The target is a helix-turn-helix transcriptional regulator from Paenibacillus, possibly a single domain of the full protein. The site is mostly helical, with an acidic stretch along one side and a mix of nonpolar and charged residues beside it.

Target sequence: MLSLLVESGPETPTLQRESRAEIYVEQVIDFIEMNFSQKITIEDIAHLIGLNRSYLCSLFKQQMNISIQDYLIRYRMDMAAKMLGSTDLSIGDIARSVGYADPLLFSKMFKKVKGASPKHYRSATALT

The binder is a 112-residue nanobody, starting from: EVQLVESGGGLVQAGGSLRLSCVASGIGYRFYHAAWYRQPPGNERDWVATIFILSPEYADSVKGRFTVSRDNAKNTLYLQMNSLEPEDTATYYCWDQNKKIWGQGTLVTVSS

Here is the predicted structure of the unmutated complex.
């Protein structure tokens, strides 16, 4: 080994490989958080990172315990919930702001993830 | 090697407030799925609060009194504890669900 800057001599490269997997997962999350309002495909993310799609999906699920798609959905719904509580934007504008072209699909997914329709969610938070 | 270090514990009277911090030792460390647990004297660790993505969740016993947050720029997880009760006395631990690591704990004592 191998130690580049390791002061105690040859240490295990296994820590660097685990850090590399964490870096790839971090890149997926950063991409989602920067681009969630736009159309995102897992293939595009894998291409930009330079990894096989199945391998990236497996790495992400292993580290995060949810799929990349589920992470994107939850991030969009969490962001929508913040907008519902802090802005006067219409439900349709919020849907588009978080990457849903169809407000009806947005409302269905929001209710599935958050337990209430966007309208009811806003009413509950706005009166407080 | 990454370590989580809690701070901010101490002795406080009932009705008081404390803010706990958990700092990760590691450049570029981020909290994605993280939680606070507490261990009352002589008991098991109990879940207190979780933050995942943007949504916090709380144990029923602390809802409305405690707030979990994080500052990724500082690699720090926070627990703001208000309206403290003697039953909140415990060693508080931070937990990173993604990396499966615990902090060493910080003791909170709430006197009546």
């Amino acid at each position: 080994m191998l130690s580049l800057l390791v002061e105690s001599g040859p240490e295990t490269p296994t820590l660097q490989r685990e850090s590399r997997a964490e870096i790839y997962v971090e890149q997926v999350i950063d991409f989602i958080e920067m681009n969630f309002s736009q159309k995102i495909t897992i293939e595009d993310i894998a291409h930009l990172i330079g990894l096989n799609r199945s391998y990236l999906c497996s790495l992400f699920k292993q580290q995060m315990n949810i799929s990349i798609q589920d992470y994107l959905i939850r991030y969009r719904m969490d962001m929508a919930a913040k907008m519902l509580g802090s802005t006067d934007l219409s439900i349709g504008d919020i849907a588009r702001s978080v990457g849903y072209a169809d407000p009806l699909l947005f409302s269905k997914m929001f209710k599935k993830v958050k337990g209430a329709s966007p309208k009811h969610y806003r009413s509950a938070t706005a009166l407080t | 090697e990454v370590q989580l270090v809690e701070s901010g514990g101490g002795l406080v009277q009932a009705g008081g407030s404390l803010r706990l911090s958990c700092v990760a030792s590691g450049i570029g460390y981020r909290f994605y799925h993280a939680a606070w647990y507490r261990q009352p004297p002589g008991n098991e660790r109990d879940w207190v609060a979780t933050i995942f993505i943007l949504s916090p969740e709380y144990a029923d016993s602390v809802k409305g009194r405690f707030t979990v947050s994080r500052d990724n720029a500082k690699n720090t997880l926070y627990l703001q504890m208000n309206s403290l009760e003697p039953e909140d006395t415990a060693t508080y631990y931070c937990w990173d669900q993604n990396k499966k690591i615990w902090g060493q704990g910080t003791l909170v004592t709430v006197s009546s």

All structures and binding effects here are computational predictions, with no experimental measurement behind them. Numbering is sequential along each chain and follows no antibody scheme. Every edit is in the binder, and the residues it touches are the target's. Each variant is compared with the template, the best design so far.

The first variant is H33Y, in CDR1, where histidine has no steady contact. The edit seems to hurt predicted binding. No reliable pose emerges, so contacts cannot explain why.

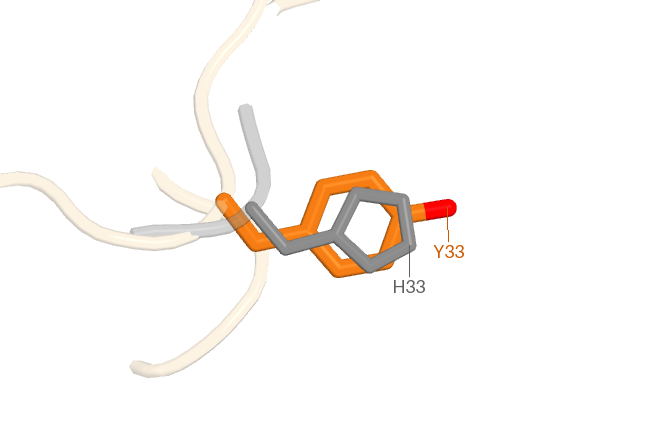
H33Y, with the old side chain gray and the new one orange; target residues, blue in these close-ups, are too distant to appear here. The close-ups each come from a single predicted structure, whose polar contacts are dashed; only those that persist from model to model count as bonds in the text.

Consider R30Y with S55I. The CDR1 arginine forms salt bridges with target E26 and D30, while the CDR2 serine hydrogen-bonds to D78 and K114. The pair greatly worsens predicted binding and leaves the pose uncertain. Losing a positive charge beside acidic residues is a plausible cause, but neither edit is isolated.

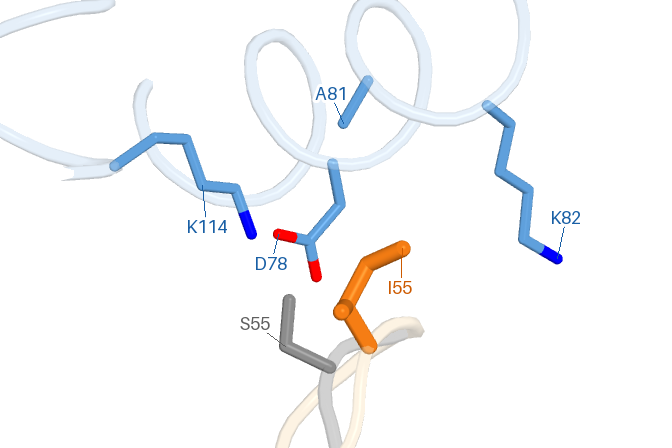
S55I with target D78, A81, K82 and K114.

S55L replaces the same serine, with its bonds to D78 and K114. This variant is predicted to bind more strongly and becomes the template. Leucine keeps the backbone hydrogen bond to D78 and packs against D78 and K82, although binder F52 loses contact with R74. Covering the carbon portions of these charged side chains apparently outweighs serine's side-chain bonds.

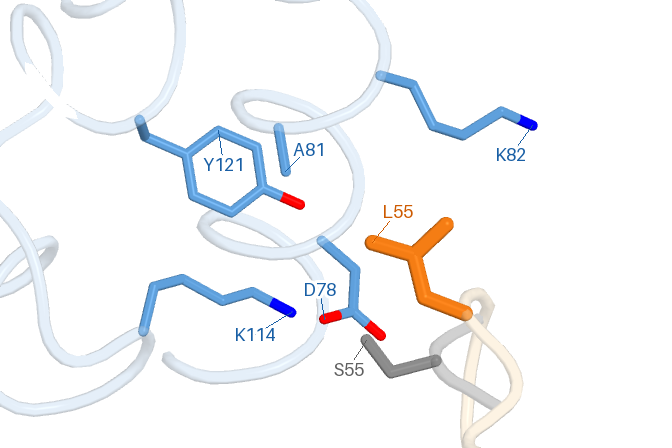
S55L with target D78, A81, K82, K114 and Y121.

L54D changes the neighboring leucine, which rests on Y75, D78 and M79 and bonds to D78 through its backbone. The edit seems very damaging to predicted binding, and the binder finds no dependable pose. Aspartate probably suits this spot poorly because it brings charge onto a nonpolar patch beside another carboxylate.

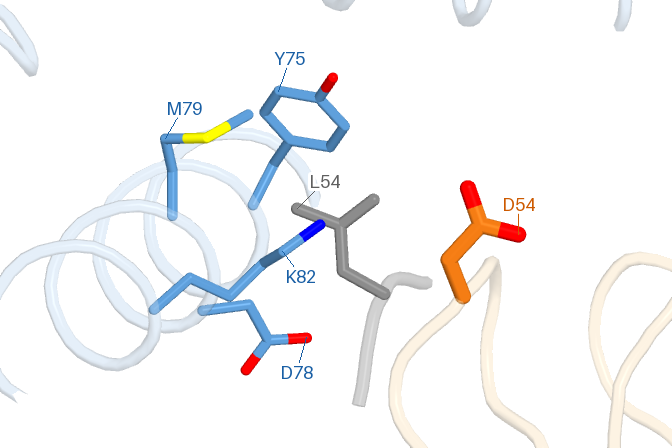
L54D, overlaid on the template pose, with target Y75, D78, M79 and K82.

Take R30S, which replaces the arginine paired with target E26 and D30. Predicted binding falls sharply. Serine makes no lasting contact, suggesting that this acidic stretch needs a long, positive partner.

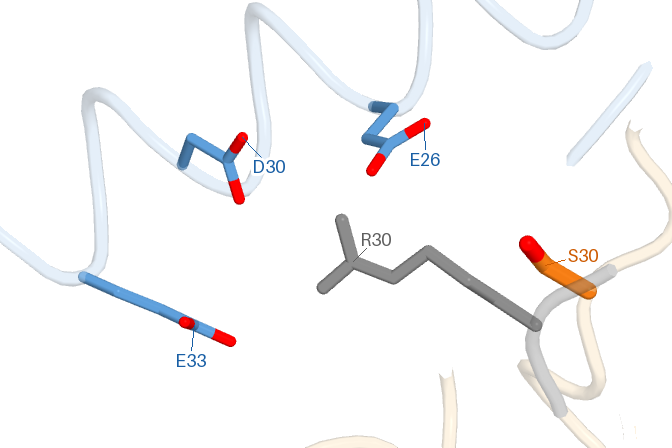
R30S with target E26, D30 and E33.

The next variant combines G28Y, at a CDR1 glycine with no steady contact, and N98F, at a CDR3 asparagine that hydrogen-bonds to the Q63 backbone. It is predicted to bind more strongly, and both edits enter the template. F98 packs on E22, V25, E26, Q63 and M64, with a backbone hydrogen bond to Q63, while Y28 stays clear of the target. The pose shifts: binder R30 gains target E33, binder Y32 trades M64 for E26, and binder F52 picks up M64. The phenylalanine's broad contact is a plausible explanation, though this pairing cannot assign credit.

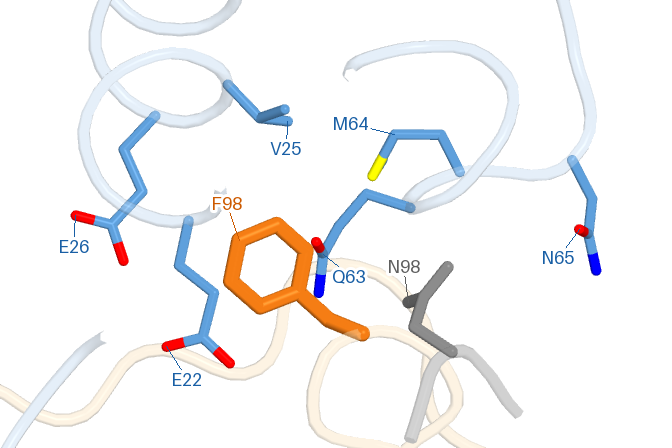
N98F with target E22, V25, E26, Q63, M64 and N65.

L55K and K99E together replace the leucine lying against D78 and the CDR3 lysine paired with E22. They seem to hurt predicted binding badly, and no convincing pose remains. Glutamate could repel E22, and lysine could be unwelcome near target K82 and K114, but their effects cannot be separated.

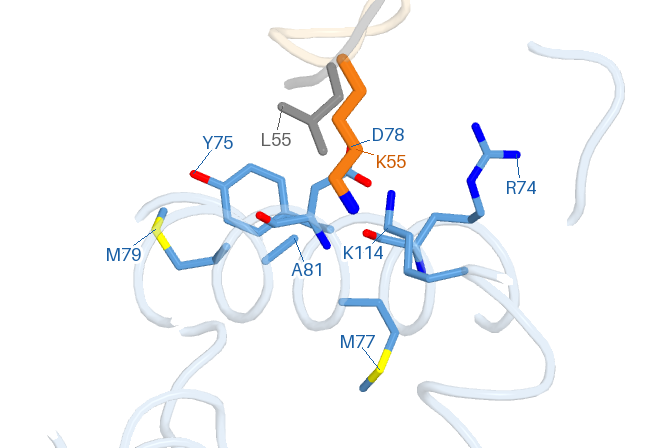
L55K, overlaid on the template pose, with nearby target residues including D78, A81 and K114.

Consider H33Y on this template, where the histidine grazes M64. It worsens predicted binding. Tyrosine packs on M64, and binder K100 gains a hydrogen bond to the Q63 backbone, so the added contacts do not explain the loss.

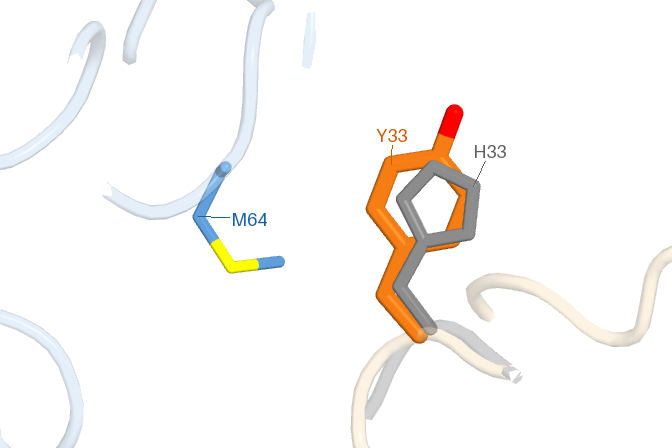
H33Y with target M64.

Q97D alters a CDR3 glutamine that only brushes Q63 and N65. The variant is predicted to bind more tightly and becomes the template. Aspartate hydrogen-bonds to N65, probably because the shorter side chain places an acceptor well for this loop residue.

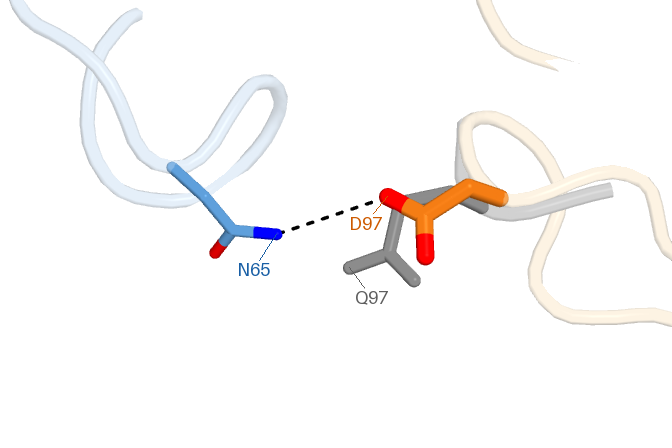
Q97D with target N65.

L55V shortens the leucine that packs on D78 and K82. The edit seems to weaken predicted binding. Valine keeps its packing and backbone bond at D78, and binder I53 gains contact there, but K82 is lost. Leucine's extra reach probably matters.

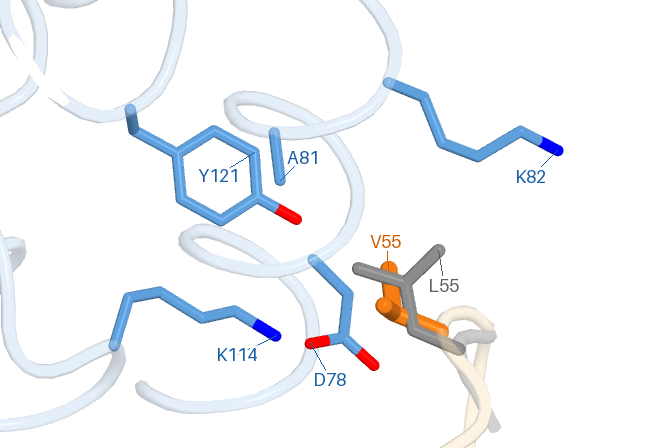
L55V with target D78, A81, K82, K114 and Y121.

Take F52W, at the CDR2 phenylalanine that sits against M64, I66 and Y71. Predicted binding declines. Tryptophan retains only I66, suggesting that the larger ring fits this nonpolar patch less well.

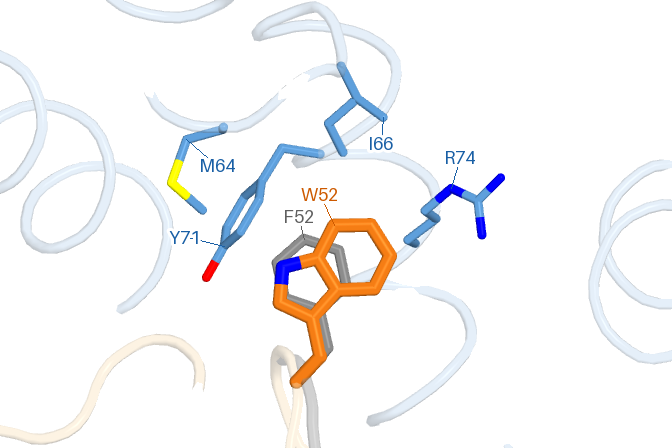
F52W with target M64, I66, Y71 and R74.

F52G with L55V removes that ring from M64, I66 and Y71 and shortens the leucine on D78 and K82. The variant is predicted to bind far less strongly than the template. The pose moves, glycine merely skims D78, valine packs only on K82, and binder F98 and K99 both lose E22. Since L55V alone costs less, the missing ring probably adds to the damage.

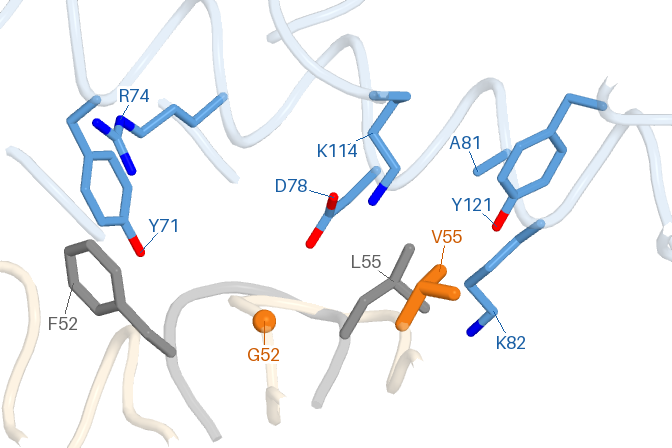
F52G and L55V with nearby target residues including Y71, R74, D78 and K82.

F98I replaces the ring spanning E22, V25, E26, Q63 and M64. It seems to hurt predicted binding severely. Isoleucine holds only M64. Binder R30 regains a salt bridge to E26, but binder F52 loses M64 and L54 loses K82. Nonpolar character alone appears insufficient without the ring's breadth.

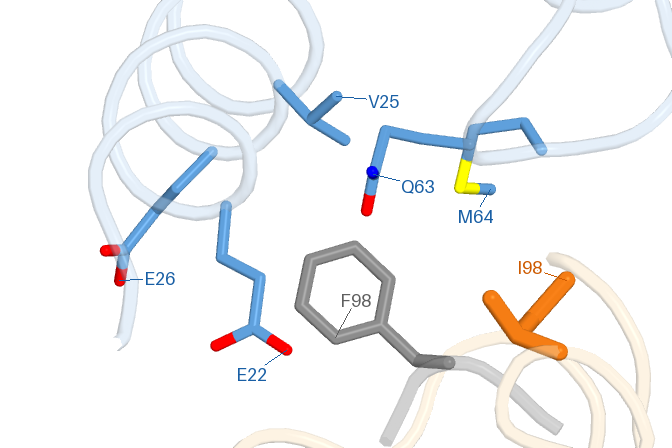
F98I with target E22, V25, E26, Q63 and M64.

Consider H33Y with D97 now in place and the histidine lacking any steady contact. It lowers predicted binding. Tyrosine just brushes M64, which offers no clear reason.

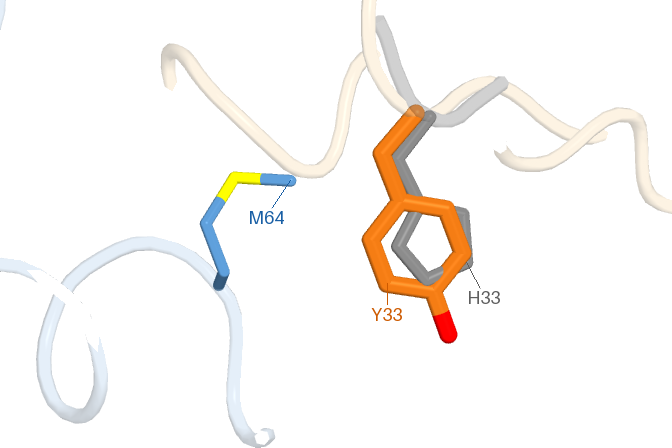
H33Y beside target M64.

H33Y is next paired with L54V, at the leucine that packs on Y75, D78, M79 and K82. This variant is predicted to bind much more weakly. Y33 makes no steady contact, and valine keeps all of leucine's partners and its backbone bond. Binder F52 loses Y71, while binder Y32 gains a hydrogen bond to target D30 and binder K99 a salt bridge to E26. The loss exceeds that of H33Y alone, hinting that valine fills the patch less well, though its contacts do not show this.

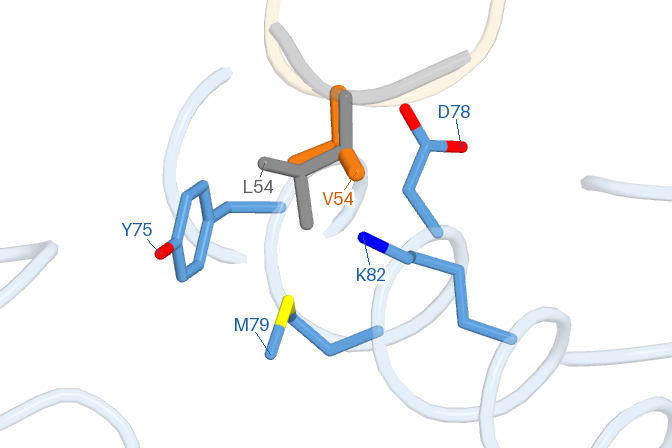
L54V with target Y75, D78, M79 and K82.

F98D puts a carboxylate in place of the ring lying across E22, V25, E26, Q63 and M64. It seems to harm predicted binding greatly. Aspartate only grazes Q63, M64 and N65, and the pose shifts. Binder R30 swaps target E33 for E26, Y32 moves from E26 to V25, Y28 meets S19, and F52 loses Y71. As with isoleucine, lost ring packing is the likely cause, perhaps compounded by repulsion from the target's glutamates.

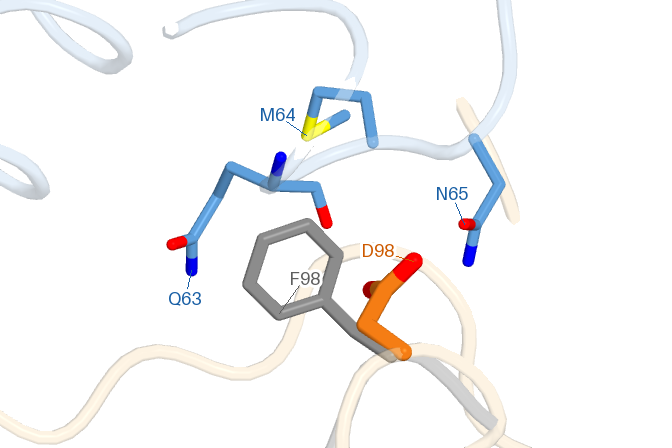
F98D with target Q63, M64 and N65, the template overlaid on the variant's pose.

Take R30K with H33Y, changing the arginine paired with target D30 and E33 and the histidine that has no steady partner. Predicted binding worsens. Lysine keeps both salt bridges and Y33 stays out of contact, while in a shifted pose binder K99 gains E26 and F52 loses Y71. H33Y alone gives a similar outcome, so lysine may be tolerated, but it is not tested separately.

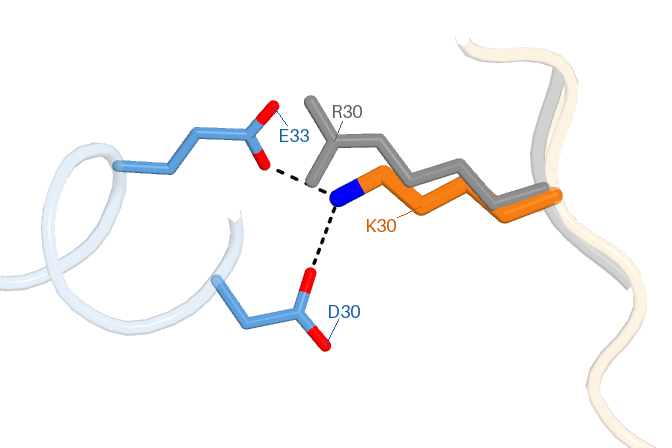
R30K with target D30 and E33, the template overlaid on the variant's pose.

The best design overall is the template carrying G28Y, S55L, Q97D and N98F. It is predicted to bind far better than the start, with a confidently modelled interface.

Final sequence: EVQLVESGGGLVQAGGSLRLSCVASGIYYRFYHAAWYRQPPGNERDWVATIFILLPEYADSVKGRFTVSRDNAKNTLYLQMNSLEPEDTATYYCWDDFKKIWGQGTLVTVSS

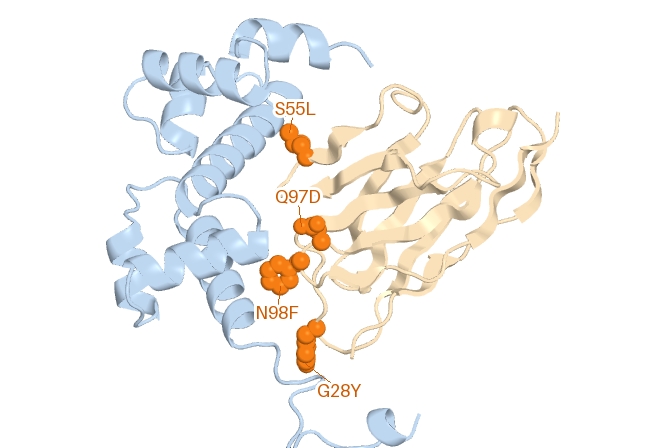
The final complex, with the target pale blue, the binder pale orange and side chains that differ from the start shown as orange spheres.

Against this target, the predictions favor nonpolar packing flanked by positive charge. Binder positions 52 and 98 do best with phenylalanine, the first on target M64, I66 and Y71 and the second across E22, V25, E26, Q63 and M64. Leucines at binder 54 and 55 cover the helix from Y75 to K82 and bond to D78 through their backbones. Binder R30 pairs with target D30 and E33, binder K99 with E18 and E22, and binder D97 hydrogen-bonds to N65. Binder Y32 and I53 add packing but are never varied, and Y28 has no demonstrated role.

The predictions disfavor aspartate at binder 54 or 98, isoleucine at 98, tryptophan at 52, valine at 55, serine at 30 and tyrosine at 33. Glycine at 52, valine at 54 and charge reversal at 99 also look risky, though each appears only alongside another edit.